# Nanobody substitutions against UPF0102 protein P255_00696

The target is UPF0102 protein P255_00696.

Target sequence: MKNSNAFGIWAEQLAQHYLQQQGFTLLAQCYCCRYGEIDLIMVNAEQLIFVEVKARASTTFGKASESISFNKQRKVIRTAEIFLLQHPAYQNFACRFDVICIQVQQQIAKMLQQDFSQLTYDLDWIEAAFTLD

Starting nanobody binder, numbered sequentially along the chain: EVQLLESGGGEVQPGGSLRLSCAASGFTFSDYIMSWYRQAPGKQREWVSVILTNGNAKYAESVKGRFTISRDNAKNTLYLQMSSLRAEDTAVYYCVRLDPGERLRHSDEDYYWGQGTLVTVKP

Here is the predicted structure of the unmutated complex.
């Protein structure tokens, strides 16, 4: 269906795996509601994090931006509120909004590769990339 | 096959104590966040407590200080120690495995639920 989805799915799985190695447990991936979507929702003993994964291949202009627009931040926040309403087991954790940026070094993350495991990339985890206030 | 089998329910006087158990099988118990929910007659299901894989626990305000969730990963068993029980604690208590959500919408999600055990606090 969506060839761009394959690259995006790889990037989200890479970010998920990285965060699992940092001690987080997956609560949801590609969580969607009518107000927006959140790429990853994860939890450890202290923090519940809502994660936006941004990935860029060298064939696109610029590097993956670490910033999230104000409108996107609002959508993510509202989506997080819906998640907590629907999942009361997680309402008593401190919440944080993080960004993971993945910059792929190759210019060929497209048509002929279904196996992205050969890609060279930089991963940058921005904790608390934005706050509610 | 995933199974969650609750036990330990029964009748108890106000102020009394009960310990609920949930025997888990068919999956790697230590990998999952586990929870207790309850449903009183005619009411919606209500979250009671959650325990993370590392044993960190959180409680609904209505039970905080009275209930203790615990897990024994070696025995694949989840527990709920209930004390200072009140009439409003009367409910069917469910052991719940909290699965990661995939492509959730704002509608209901599917956790894995046990069949429940009845706790009745007599007036």
């Amino acid at each position: 269906m969506k060839n761009s989805n394959a690259f995006g799915i790889w990037a989200e799985q890479l970010a998920q795996h990285y965060l699992q190695q940092q001690g987080f447990t997956l609560l949801a991936q590609c969580y969607c509601c009518r107000y927006g979507e959140i790429d990853l929702i994860m939890v450890n003993a202290e923090q519940l994090i809502f994660v936006e994964v941004k990935a860029r291949a060298s064939t696109t202009f610029g590097k993956a931006s670490e910033s999230i627009s104000f409108n996107k931040q609002r959508k993510v926040i509202r989506t997080a509120e819906i998640f907590l309403l629907q999942h009361p087991a997680y309402q008593n954790f401190a919440c944080r909004f993080d960004v993971i940026c993945i910059q792929v070094q190759q210019q060929i993350a497209k048509m002929l590769q279904q196996d992205f495991s050969q890609l060279t990339y930089d991963l940058d985890w921005i904790e608390a990339a934005f706050t509610l206030d | 096959e995933v199974q969650l089998l609750e036990s330990g329910g029964g009748e108890v006087q106000p102020g009394g104590s009960l310990r609920l158990s949930c025997a888990a099988s068919g999956f790697t118990f230590s990998d999952y966040i586990m929870s207790w929910y309850r449903q009183a007659p005619g009411k919606q299901r209500e979250w009671v407590s959650v325990i993370l894989t590392n044993g960190n626990a959180k409680y609904a305000e209505s039970v905080k200080g009275r209930f203790t969730i615990s897990r024994d990963n070696a025995k694949n068993t989840l527990y709920l120690q209930m004390s200072s029980l009140r009439a409003e604690d009367t409910a069917v208590y469910y052991c719940v495995r909290l699965d990661p959500g995939e492509r959730l919408r704002h509608s209901d999600e599917d956790y894995y639920w046990g069949q429940g055990t009845l706790v009745t606090v007599k007036p």

All structures here are computed models, and all binding outcomes are predictions drawn from them rather than measurements.

## Candidate 1

Problem: Only variants that improve predicted binding are kept. Does T53A qualify?

Solution: It does not; predicted binding goes down. Binder Thr53, in CDR2, only grazes target Thr25, yet with alanine the complex cannot be modelled reliably. So faint a contact does not explain the loss. The starting design remains the incumbent, the best design so far.

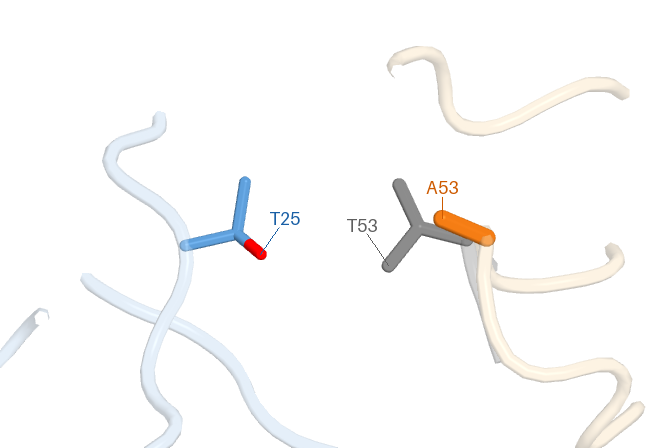
T53A beside target Thr25, with the old side chain in gray, the new one in orange and target residues in blue. Each close-up shows one of several predicted models, with close polar atoms joined by dashes; the discussion ignores those that don't recur across predictions.

## Candidate 2

Problem: Is E109D predicted to weaken or strengthen association with the target?

Solution: To weaken it. Binder Glu109, in CDR3, has no steady target contact. Aspartate keeps the charge on a shorter side chain, but the binder's placement becomes uncertain. The contacts offer no explanation, and the incumbent stands.

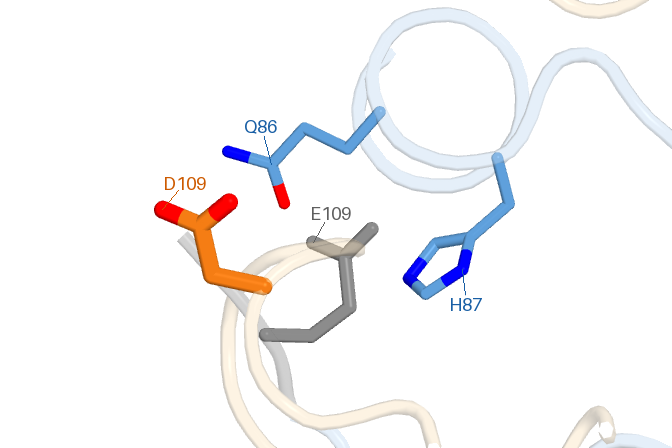
E109D laid onto the incumbent's pose, near target Gln86 and His87.

## Candidate 3

Problem: After V50T/L52M, does predicted binding go down?

Solution: Yes, it goes down. In the binder's CDR2, Val50 rests against target Ala89, and Leu52 against target Asn44 and Phe93. The variant has no dependable binding mode. A polar threonine or a more flexible methionine may suit this largely nonpolar patch less well, but their effects cannot be separated. Neither is kept.

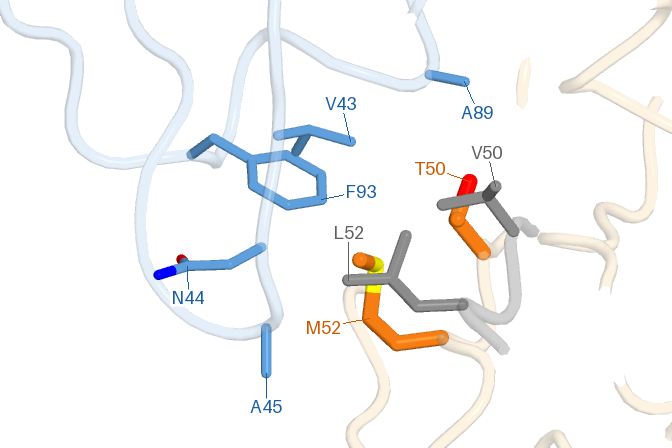
V50T/L52M among target Val43, Asn44, Ala45, Ala89 and Phe93.

## Candidate 4

Problem: Is predicted binding impaired by R103P/S107G?

Solution: Yes, it is impaired. In the binder's CDR3, Arg103 brushes target Gln29 and Cys30, and Ser107 brushes target Gln86. The variant cannot be placed with confidence. Proline restricts a backbone and glycine loosens it, so altered loop shape may matter more than these light contacts. The incumbent stays.

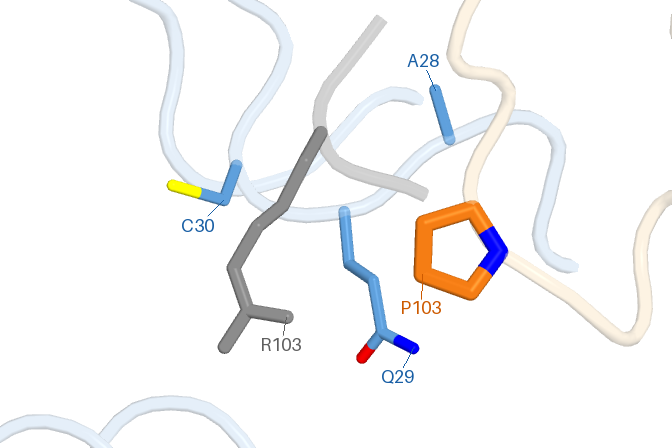
R103P laid onto the incumbent's pose, near target Ala28, Gln29 and Cys30.

## Candidate 5

Problem: Does L52I/P100G compromise modelled recognition of the target?

Solution: Yes, recognition is predicted to suffer. Binder Leu52 contacts target Asn44 and Phe93, while Pro100 in CDR3 lies against target Leu26. No clear pose emerges for the variant. Isoleucine branches closer to the backbone, and glycine gives up proline's ring and rigidity. Either could be responsible, and both are dropped.

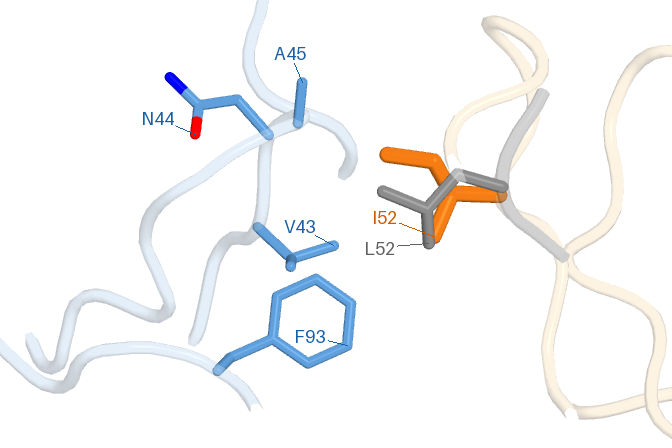
L52I beside target Val43, Asn44, Ala45 and Phe93.

## Candidate 6

Problem: Does L98G qualify as an improvement in predicted binding?

Solution: It does not; predicted binding falls. Binder Leu98, in CDR3, leans on target Tyr90, and with glycine the docking becomes uncertain. Removing the side chain probably costs hydrophobic packing against the aromatic ring. Leu98 stays.

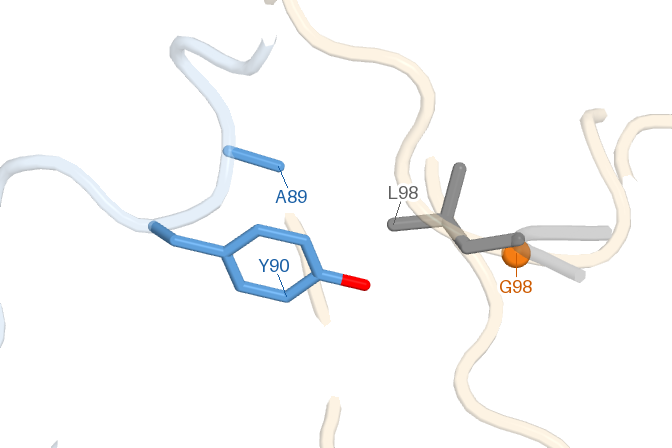
L98G laid onto the incumbent's pose, beside target Ala89 and Tyr90.

## Candidate 7

Problem: Does R105K/S107N weaken or strengthen the predicted association?

Solution: It strengthens it. In the binder's CDR3, Arg105 lightly touches target Tyr31, Cys32 and Gln86, and Ser107 grazes Gln86. Neither replacement makes a steady contact in this model.

The gains appear elsewhere. Binder Pro100 now meets target Leu27, and binder Arg103 lies against target Ile9 and forms a salt bridge with target Glu12. The pair may help the loop settle differently, though neither substitution can be credited alone. R105K/S107N becomes the incumbent.

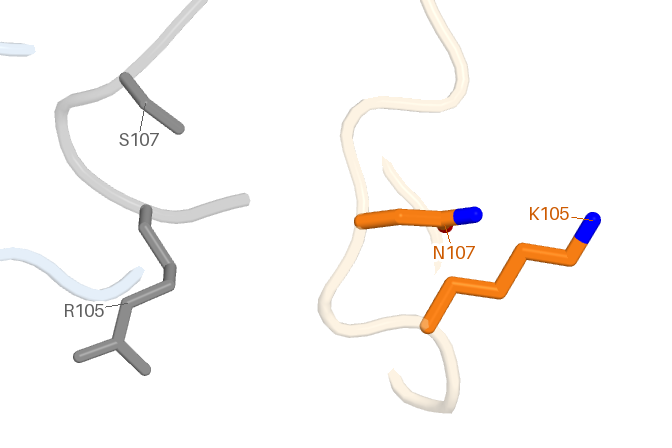
R105K/S107N with the earlier binder laid onto the variant's pose and no target residue close enough to draw.

## Candidate 8

Problem: Does predicted binding drop after G101D?

Solution: Yes, sharply. The backbone of binder Gly101, in CDR3, hydrogen-bonds to the backbone of Leu27 and Gln29 in a target strand. With aspartate, no reliable complex emerges. Such close pairing probably leaves little room for a side chain, especially a charged one. Gly101 stays.

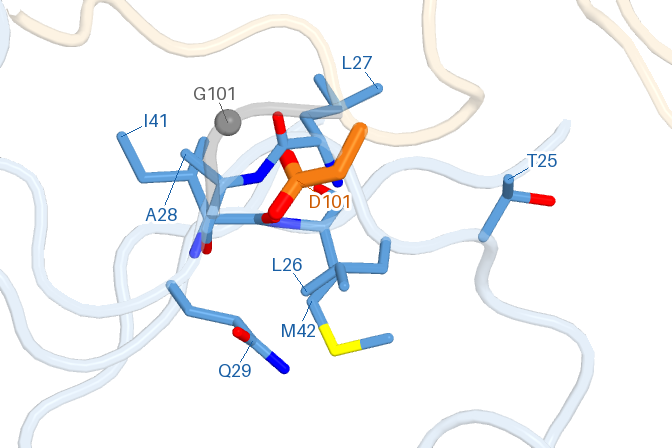
G101D laid onto the incumbent's pose, alongside target residues including Leu27, Ala28 and Gln29.

## Candidate 9

Problem: Is binding expected to be impaired by K58Y/L98P?

Solution: Yes, severely. In the incumbent, Lys58 of CDR2 lies against target Asn92 and Phe93, and binder Leu98 against target Tyr90. The variant's position on the target is unresolved. As with L98G, lost leucine packing may contribute, but so may proline's backbone constraint or tyrosine's bulk. The pair is discarded.

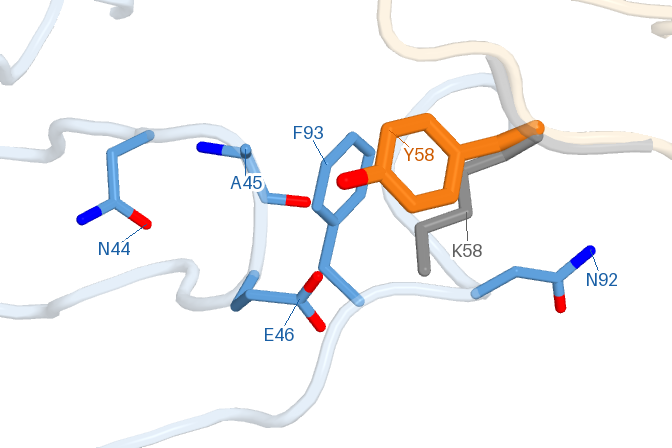
K58Y laid onto the incumbent's pose, near target Asn44, Ala45, Glu46, Asn92 and Phe93.

## Candidate 10

Problem: Does Y111E compromise predicted recognition of the target?

Solution: Yes, greatly. Binder Tyr111, in CDR3, both hydrogen-bonds to target His87 and presses against it. The glutamate variant yields no trustworthy pose. Glutamate can accept hydrogen bonds, but probably cannot replace the ring's reach and flat surface. The incumbent stands.

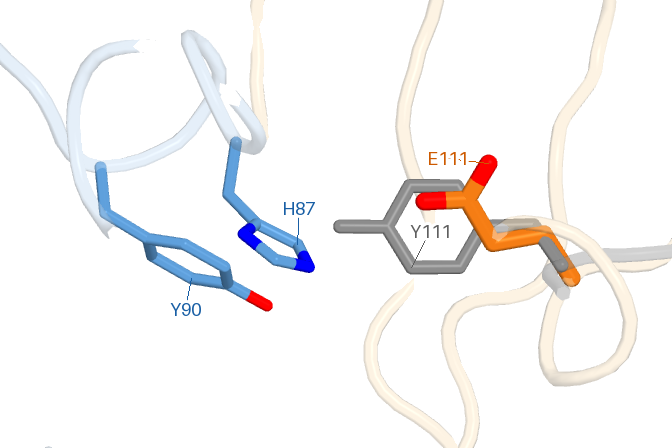
Y111E beside target His87 and Tyr90.

## Candidate 11

Problem: If only gains in predicted binding count, does R103F qualify?

Solution: It does not; predicted binding falls steeply. In the incumbent, binder Arg103 contacts target Ile9 and pairs with target Glu12. With phenylalanine, the binding mode is uncertain. The ring could offer isoleucine a nonpolar surface but cannot form a salt bridge, which suggests that the charge matters. Arg103 stays.

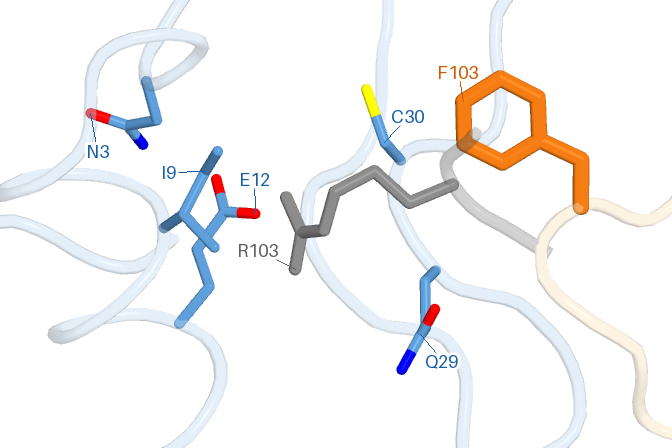
R103F laid onto the incumbent's pose, near target Asn3, Ile9, Glu12, Gln29 and Cys30.

## Candidate 12

Problem: Does D110W weaken or strengthen the modelled association?

Solution: It strengthens it greatly. Binder Asp110, in CDR3, has no steady partner, whereas tryptophan nestles against target Ala28, Tyr31, Phe83 and His87. The broad indole ring appears to suit this mostly aromatic patch, outweighing a lost contact between binder Pro100 and target Leu27. D110W joins R105K/S107N in the incumbent.

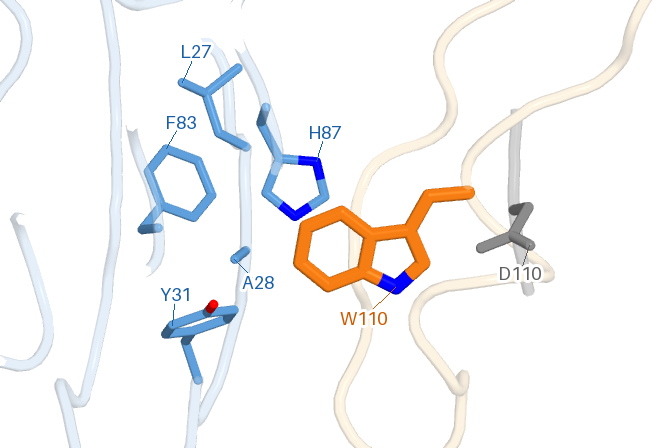
D110W among target Leu27, Ala28, Tyr31, Phe83 and His87.

## Candidate 13

Problem: After L52H, is binding expected to go down?

Solution: Yes, by a large margin. Binder Leu52 sits against target Val43 and Phe93 in the incumbent, and the histidine variant cannot be docked convincingly. A polar, flat ring probably fits these hydrophobic neighbours poorly. The losses with methionine and isoleucine are also consistent with a preference for leucine's shape, although each involves a second substitution. Leu52 stays.

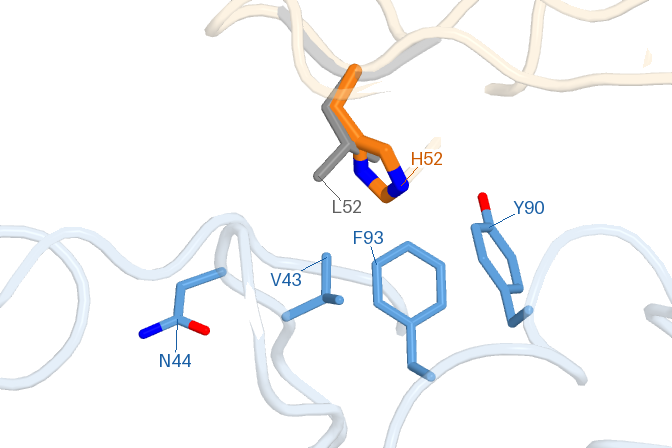
L52H laid onto the incumbent's pose, among target Val43, Asn44, Tyr90 and Phe93.

## Candidate 14

Problem: With binder Trp110 now present, is predicted binding impaired by Y111E?

Solution: Yes, severely again. Binder Tyr111 offers target His87 a hydrogen bond and close packing, while Glu111 only skims it. Trp110 also touches that histidine, but apparently cannot make up for the tyrosine. The incumbent is unchanged.

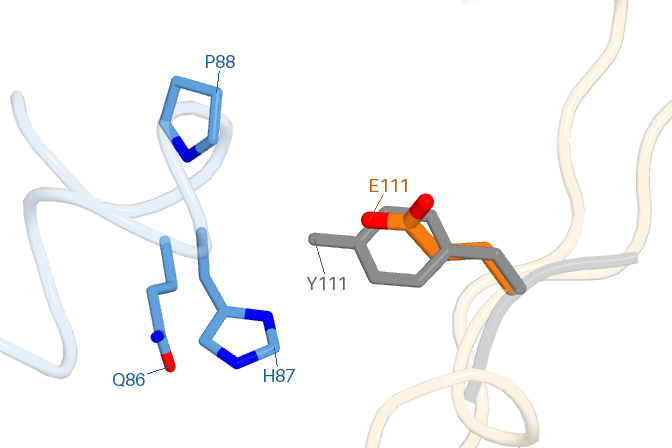
Y111E beside target Gln86, His87 and Pro88.

## Candidate 15

Problem: Does N56G compromise predicted recognition of the target?

Solution: No, predicted recognition improves. Binder Asn56, in CDR2, rests on target Ala45, which glycine hardly reaches. In exchange, binder Ile33 gains contact with target Thr25, binder Val50 with target Phe93, and binder Leu52 with target Asn44. Glycine's small size or backbone freedom may let these residues settle closer. N56G is carried forward.

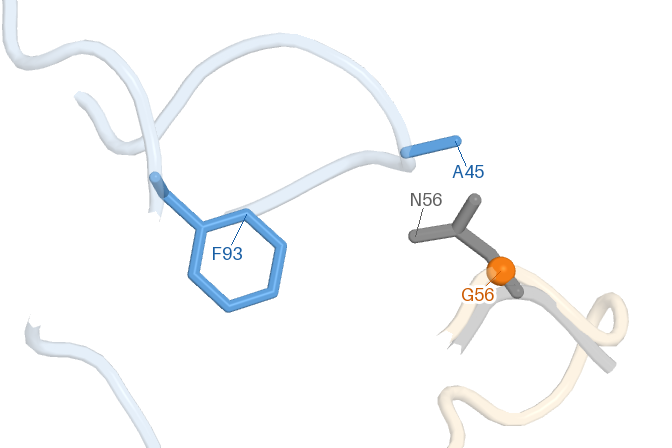
N56G near target Ala45 and Phe93.

## What the target wants from a binder

The best design overall carries N56G/R105K/S107N/D110W. It is predicted to bind far better than the start, and its interface is modelled with confidence.

Final sequence: EVQLLESGGGEVQPGGSLRLSCAASGFTFSDYIMSWYRQAPGKQREWVSVILTNGGAKYAESVKGRFTISRDNAKNTLYLQMSSLRAEDTAVYYCVRLDPGERLKHNDEWYYWGQGTLVTVKP

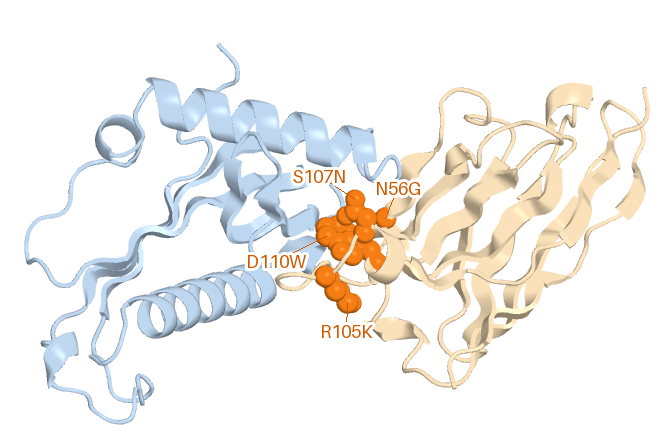
The final complex, with the target in pale blue, the binder in pale orange and side chains that differ from the start as orange spheres.

In the binder's CDR3, the predictions favor aromatic side chains around target His87: Trp110, which also covers target Ala28, Tyr31 and Phe83, and Tyr111, which adds a hydrogen bond. They favor Gly101 for backbone pairing with the target strand, positively charged Arg103 opposite target Glu12, and nonpolar Leu98 against target Tyr90. Binder Pro100 supplies packing against target Leu26. Lys105 and Asn107 are supported only as a pair, with Asn107 hydrogen-bonding to target Gln86 in the final model.

In CDR2, the predictions favor aliphatic Val50 and Leu52 around target Phe93, threonine over alanine at 53, and glycine over asparagine at 56. Binder Ile33, framework Trp47, Lys58 and the Tyr59 backbone also meet the target loop from Pro88 to Phe93, though none is tested alone.

The predictions argue against polar replacements on the hydrophobic CDR2 patch, acidic residues at binder positions 101 and 111, and removing the side chain at 98 or the charge at 103. Even positions with little contact, such as 53 and 109, should not be assumed free to change.